The target is a gamma-glutamylcyclotransferase family protein from Synechococcales.

Target sequence: MAGFNSSGDSDPQLVFVYGTLKRGMANHAQLAGTPCLGTAQLQGFSLYDLGPFPMAIATGDPQHRLEGELYAVSPQLLEQLDRFEGAPRLYQRQRQRLGDGRPVWLYVGQPRQVRHVQRIDSGRWLKPPPTSAPPGPGPSPGPKR

Starting antibody Fv, numbered sequentially along each chain: VH: EVQLVESGGGLVQPGKSLKLSCEASGFTFSSYEMHWVRQAPGRGLESVAYISSDGSTSKYADAVKGRFTVSRDNAKNLLFLQMNILKSEDTAMYYCARDYPGFDYWGQGTMVTVSS VL: DIQMTQSPSSLPASLGDRVTINCQASQDVYIFLNWYQQKPGKAPKLLIYYEKKLYDGVPSRFSGSGSGRDSSFTISSLESEDIGSYYCQQDLSLPATFGPGTKLEIK

Folding the sequences together gives this model.
Amino acid sequence: MAGFNSSGDSDPQLVFVYGTLKRGMANHAQLAGTPCLGTAQLQGFSLYDLGPFPMAIATGDPQHRLEGELYAVSPQLLEQLDRFEGAPRLYQRQRQRLGDGRPVWLYVGQPRQVRHVQRIDSGRWLKPPPTSAPPGPGPSPGPKR
Amino acid sequence: EVQLVESGGGLVQPGKSLKLSCEASGFTFSSYEMHWVRQAPGRGLESVAYISSDGSTSKYADAVKGRFTVSRDNAKNLLFLQMNILKSEDTAMYYCARDYPGFDYWGQGTMVTVSS
Amino acid sequence: DIQMTQSPSSLPASLGDRVTINCQASQDVYIFLNWYQQKPGKAPKLLIYYEKKLYDGVPSRFSGSGSGRDSSFTISSLESEDIGSYYCQQDLSLPATFGPGTKLEIK
């Protein structure tokens, strides 16, 4: 990633995922087989456990760390992820920089959404997919489980 | 301990204006988003306005957009609803409510009657 | 805007009954679905938030369930103090919207 930007619609963009989209989690298939580029950490975010899914909140505090995985996604897949994540109503897609300077996207909530929710102090969501009661018919949109 | 007290309701003619106030106590008001909710006599609940904790963002129901303005004074623990160009369908009990996941504290309401 | 509906609009029930009220949203509201009780002449009281969590001090006979667009509220054993109106509400999209209400009556 040079400091000079090209404006091609086909350019892949880096997405940092920390919840149900991670490998082994309930919604990983939404990444459409895109290979994981590795793990990463972001500072300035606190992580909360809403039950079926986690939610990161921007804090600006460098002691607040968020662990996740990186994926290079096409602009088309990014639009699909926006719909899956219920943006902008459920999550908002936010630009951040990794420690190496590469820009990434991640999906964050708002403080009001987690005001009385348990914080995950490790910054790492490890909860196995929630056991579903037999699922209802049809797919569930947005981040679940 | 948490209290919300509305005031400023009354009888008003169509086309006129009225300003409601809500005084908050027992919590850190500036840390909470706030709402105005109304209920016409014998009817259900209708959210009319939202304001963010720092007052920088406001949202309105379509029925009141352009006529009502929500504001707050965090130094004085006050929430306001300026209601302009009042219509008979604005007749309702008006509540202020604290944003929690859900609205956990409500005032007792102030009645606004718009009648010619 | 997210439209909310409730059924039934009026619900007569006997003491000790299990009571269920249903709520539907026009769009997925995820877990951002709340339930309120309103007694005549009083402000509403929050009972359930995040779809299923009981607000502090709310009796355990009250519960919420559902997913996405379809939610329900249950009183496991109706008590005389449960008379009143019940509202679901989404607060995912602001301004929040309420269902039209369900009037619960002891017969």

Every structure and binding change here comes from a computer model, and none is measured.

Q: VH Y32 lies against target R115, and VL L92 against target R89 and L90. For the VH Y32H/VL L92T mutant, which way does predicted binding move from the starting design?

A: Sharply downward. The model cannot place this mutant reliably, so its contacts are unknown. Both replacements are smaller and more polar and probably offer less packing surface, but their effects cannot be separated. The starting design remains the running best.

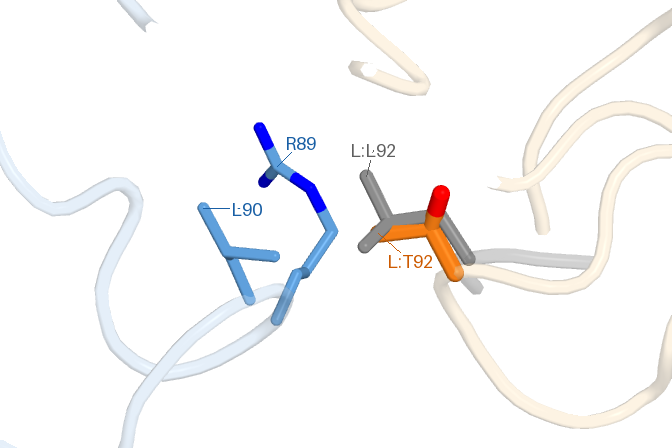
VL L92T is shown by target R89 and L90, with the old side chain gray, the new one orange and target residues blue. Only one of the repeated predictions is pictured each time, with dashes for its possible hydrogen bonds; the text goes by what most predictions agree on, which may be fewer bonds.

Q: VH Y50 only grazes target R112, while VL Y30 rests on target L90 and P143. Is VH Y50F/VL Y30S expected to be affinity-enhancing or affinity-reducing?

A: It is expected to be strongly reducing, and no dependable binding mode emerges. VH Y50F removes just a hydroxyl, whereas VL Y30S removes a whole ring from two nonpolar partners. That makes the VL mutation the likelier cause, though this pair cannot establish it.

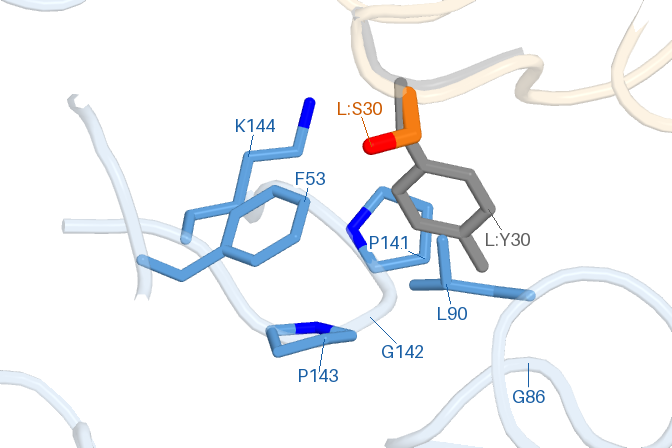
VL Y30S, laid onto the earlier pose, is shown with target F53, L90 and P143.

Q: VL Y30I changes only the tyrosine that meets target L90 and P143. What does it do to predicted affinity?

A: It lowers it greatly, and the docking becomes uncertain. Isoleucine is hydrophobic, but it is short and branched where tyrosine is long and flat. Nonpolar character alone seems insufficient here.

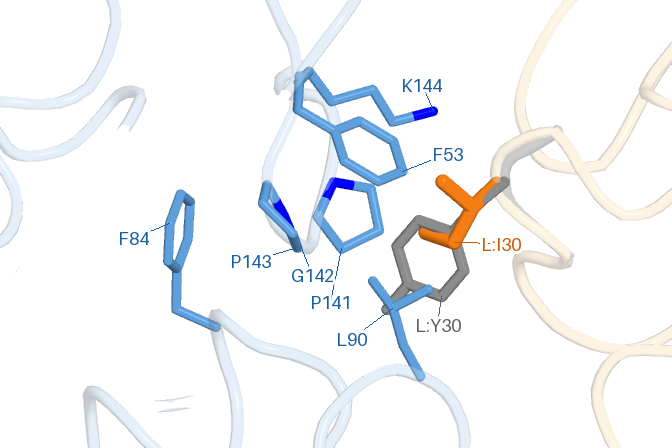
VL Y30I, laid onto the earlier pose, is shown with target F53, L90 and P143.

Q: VH Y100, in CDR-H3, both presses against target H116 and hydrogen-bonds to it, while VL Y30 touches target L90 and P143. Is VH Y100N/VL Y30L predicted to be a poorer binder than the running best?

A: Yes, a much poorer one, with no trustworthy complex to inspect. Asparagine can form hydrogen bonds but lacks tyrosine's reach and broad face, and leucine has no ring either. Either loss, or both, could be responsible.

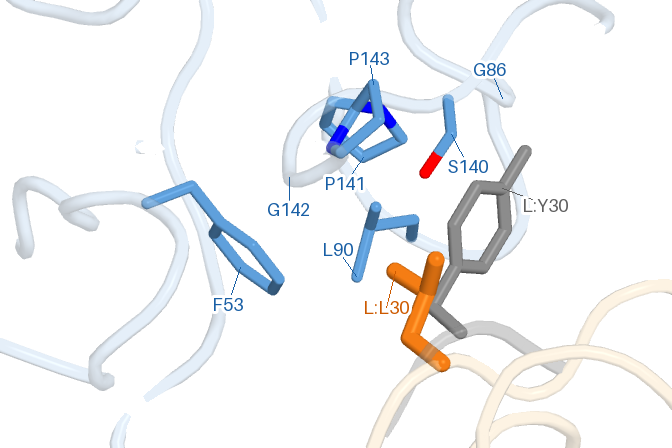
VL Y30L is shown with target F53, L90 and P143.

Q: VL I31, in CDR-L1, nestles against the target loop residues L50 and P52. Would VL I31Q be expected to outcompete the running best for the target?

A: No, it would plausibly lose by a wide margin, and its placement is unresolved. Leucine and proline side chains offer an amide no hydrogen-bonding partner, so glutamine probably gives up water without compensation. This patch appears to need a nonpolar residue.

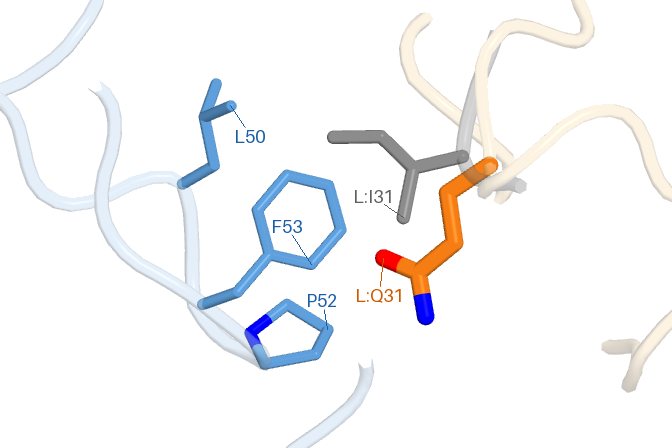
VL I31Q, laid onto the earlier pose, is shown with target L50, P52 and F53.

Q: VL D28 brushes target K144, close to where VL Y30 meets target L90 and P143. Does VL D28H/Y30V make this a better binder in the model?

A: No, a far worse one, without a convincing fit. Valine is even smaller than the isoleucine tried at position 30, which could be explanation enough. Removing a negative charge near a lysine may add to the cost, but that is not isolated.

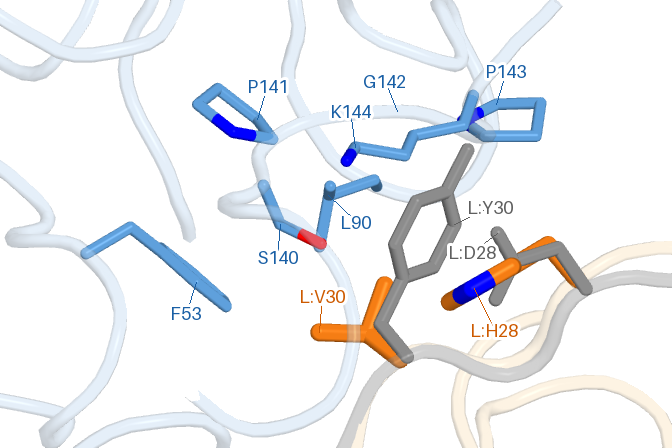
VL D28H/Y30V is shown with target L90, P143 and K144.

Q: VL Y30S now comes alone, replacing the ring that sits on target L90 and P143. In which direction does predicted binding change?

A: Steeply downward, and the model settles on no clear arrangement. Serine keeps a hydroxyl but presumably cannot span the gap left by the ring. This mutation could account for the earlier VH Y50F/VL Y30S result, leaving the effect of VH Y50F unknown.

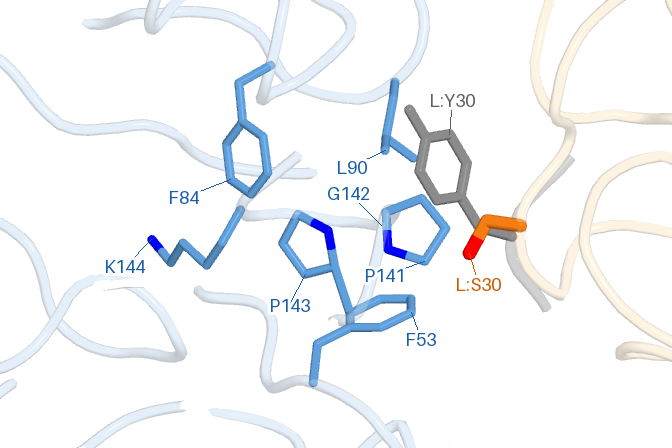
VL Y30S is shown with target F53, L90 and P143.

Q: VL F32 lies against target L90 and Q113, linking a loop to a helix. Is VL F32G expected to enhance or reduce affinity?

A: It is expected to reduce it severely, and the bound orientation is in doubt. Glycine removes the entire side chain, probably leaving a cavity between these two parts of the target. It may also loosen CDR-L1, which carries VL Y30 and I31.

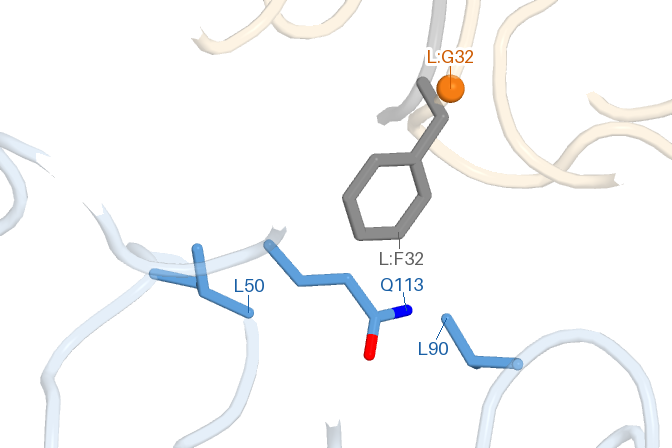
VL F32G is shown with target L50, L90 and Q113.

Q: VL D28 makes slight contact with target K144, and VL Y30 leans on target L90 and P143. What does VL D28E/Y30E do to predicted affinity?

A: It lowers it substantially, leaving no reliable contacts to read. D28E keeps its charge and adds only a little length, while Y30E puts a carboxylate where a ring met nonpolar surface. The latter looks more disruptive, although neither is tested alone.

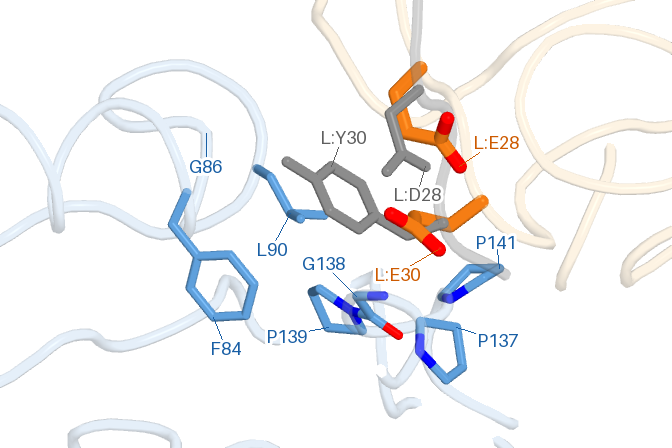
VL D28E/Y30E is shown with target F84, L90 and P141.

Q: VL D91, in CDR-L3, uses its backbone to hydrogen-bond to target R112. Is VL D91Q a poorer predicted binder than the running best?

A: Yes, far poorer, and its docking is unreliable. The contact does not explain this, since glutamine has the same backbone. One possibility is that it surrenders a negative charge near the target's arginines without supplying enough packing in return.

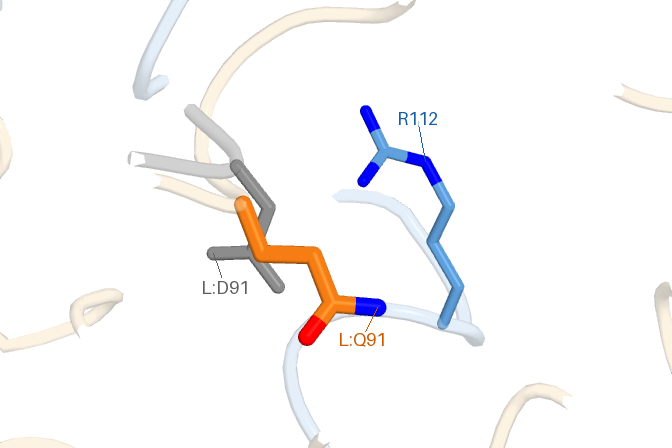
VL D91Q is shown with target R112.

Q: VL Y30M puts a flexible, sulfur-containing side chain in place of the ring touching target L90 and P143. Would it be expected to outcompete the running best?

A: No, it would plausibly lose, though less heavily than the other position 30 mutants. Its placement is still uncertain. Methionine's length and pliability may recover some of tyrosine's reach without reproducing its flat face.

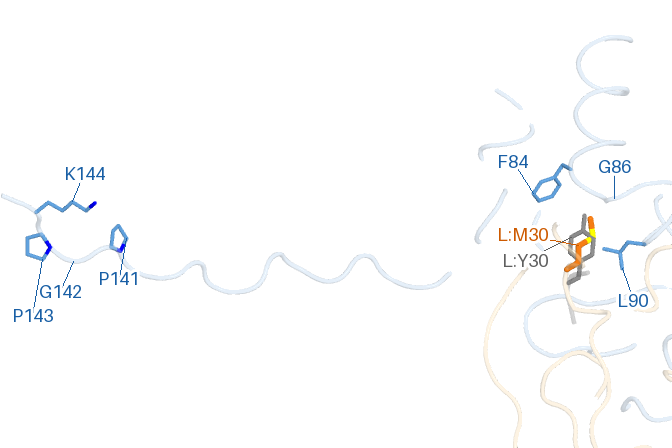
VL Y30M is shown with target L90, P143 and K144.

Q: VH Y50 lightly touches target R112, and VL F32 sits against target L90 and Q113. Does VH Y50N/VL F32H improve predicted binding?

A: No, it makes it much worse, with no credible bound structure. Histidine keeps a ring at VL 32, but a smaller, more polar one that may suit target L90 poorly. That agrees with the glycine result, although VH Y50N could also contribute.

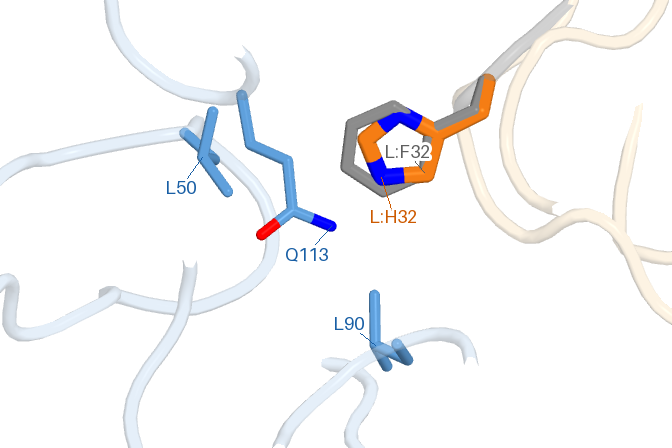
VL F32H, laid onto the earlier pose, is shown with target L50, L90 and Q113.

Q: VL L92 lies along target R89 and L90. For the VL L92K mutant, which way does predicted binding go?

A: Far downward, and the model cannot say where the antibody sits. Lysine brings a positive charge toward an arginine and gives up leucine's branched nonpolar tip. Repulsion and weaker packing are both plausible, and poorer packing would also fit the mutant containing L92T.

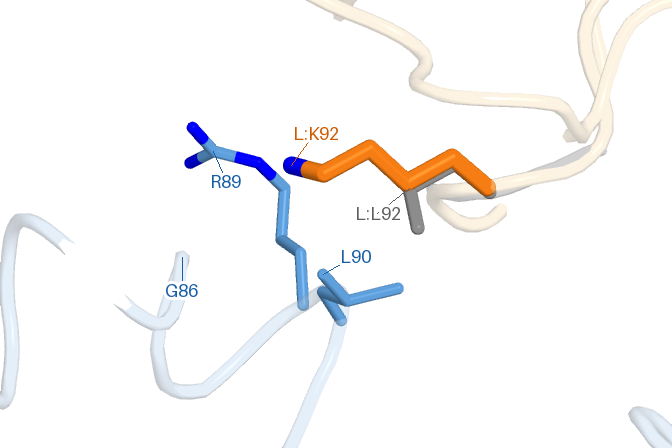
VL L92K, laid onto the earlier pose, is shown with target G86, R89 and L90.

Q: VL E51 and K52, in CDR-L2, make no lasting contact with the target. Is VL E51W/K52N expected to be affinity-enhancing or affinity-reducing?

A: It is expected to be enhancing, and this mutant becomes the running best. The antibody shifts on the target, and VL W51 just reaches target P52, while VL N52 has no stable contact. Tryptophan suits a proline surface, but so light a touch hardly explains the gain. The shift or the removal of two charges may matter, and neither mutation can be credited alone.

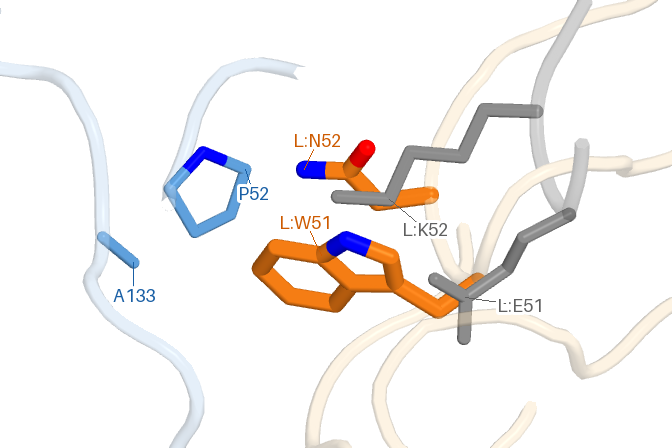
VL E51W/K52N is shown with target P52 and A133.

Q: In the running best, which carries VL E51W/K52N, VL S93 skims target R89. What does adding VL S93E do to predicted affinity?

A: It raises it, and the mutation is carried forward. VL E93 forms a salt bridge with target R89, the likely source of the gain, as glutamate has the length and charge that serine lacks. The pose also adjusts: VL Q27 now packs against target R89 while VL L92 stops doing so, and VH D99 settles against target R115.

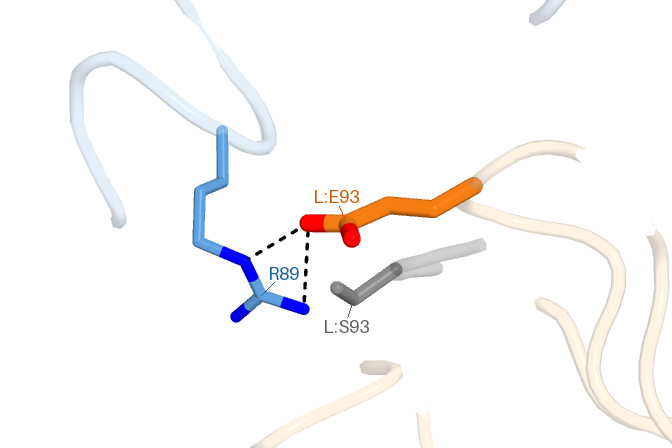
VL S93E is shown with target R89.

Q: In the running best, now VL E51W/K52N/S93E, VL D91 has a salt bridge with target R115 as well as its backbone hydrogen bond to target R112. Does adding VL D91W give a poorer predicted binder?

A: No, a better one, and it becomes the running best. VL W91 gives up both polar contacts and instead lies against R112 and Q113 on the target helix. As the antibody repositions, the backbone of VH D99 hydrogen-bonds to target R115, VL Y50 hydrogen-bonds to that arginine's backbone, and VL L92 returns to target R89. Packing is lost between VH Y32 and target H116, VH D99 and target R115, and VL Q27 and target R89.

Tryptophan's broad ring probably repays the lost charge with packing that glutamine cannot provide. However, D91Q was tested in the starting design, so the comparison is imperfect.

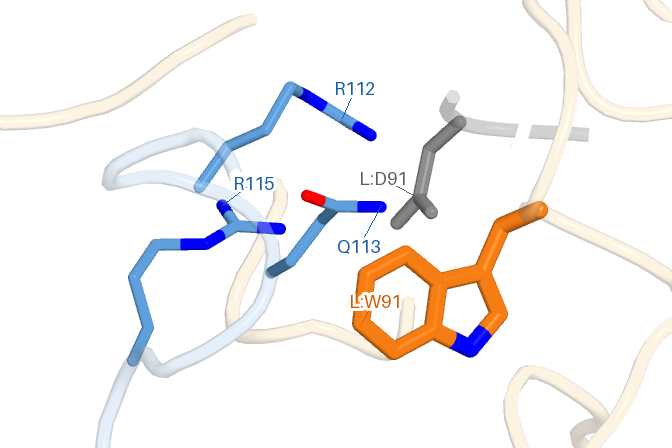
VL D91W is shown with target R112, Q113 and R115.

The best design overall is VL E51W/K52N/D91W/S93E, with VH unchanged. Its predicted binding is far better than the starting design's, and its interface is modelled with confidence.

Final sequence: VH: EVQLVESGGGLVQPGKSLKLSCEASGFTFSSYEMHWVRQAPGRGLESVAYISSDGSTSKYADAVKGRFTVSRDNAKNLLFLQMNILKSEDTAMYYCARDYPGFDYWGQGTMVTVSS VL: DIQMTQSPSSLPASLGDRVTINCQASQDVYIFLNWYQQKPGKAPKLLIYYWNKLYDGVPSRFSGSGSGRDSSFTISSLESEDIGSYYCQQWLELPATFGPGTKLEIK

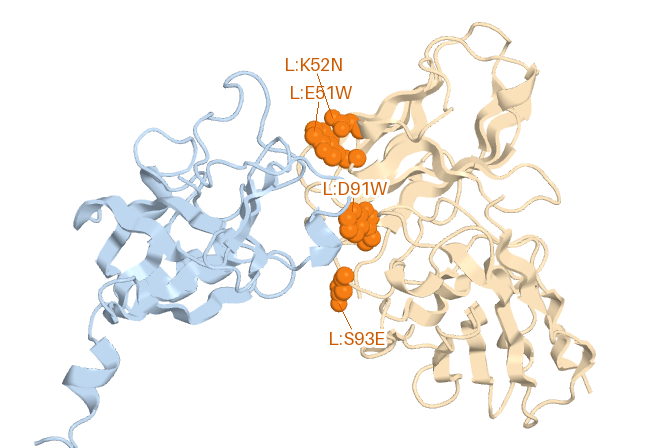
The final complex is shown with the target pale blue, the binder pale orange and the mutated side chains as orange spheres.

Against this target, the predictions favor large nonpolar side chains on the hydrophobic patches and acidic ones reaching the arginines. Target L90 is covered by VL Y30, F32 and L92. Tyrosine outperforms every replacement tried at VL 30, though no other aromatic is tested. The target loop bearing L50, P52 and F53 suits nonpolar VL I31, with VL W51 beside P52. On the helix, target R112 and Q113 favor a broad ring at VL 91.

For charge pairing, the predictions favor glutamate at VL 93 opposite target R89. The final model also has VH E33 and D99 each forming salt bridges with target R112 and R115, VH Y100 and P101 against target H116, and VL Y50 hydrogen-bonding to the target backbone, although none of these antibody residues is tested alone.

The predictions argue against shrinking the rings at VL 30 and 32, placing polar side chains on the nonpolar patches, putting a positive charge near target R89, or giving up the acid at VL 91 without adding substantial packing.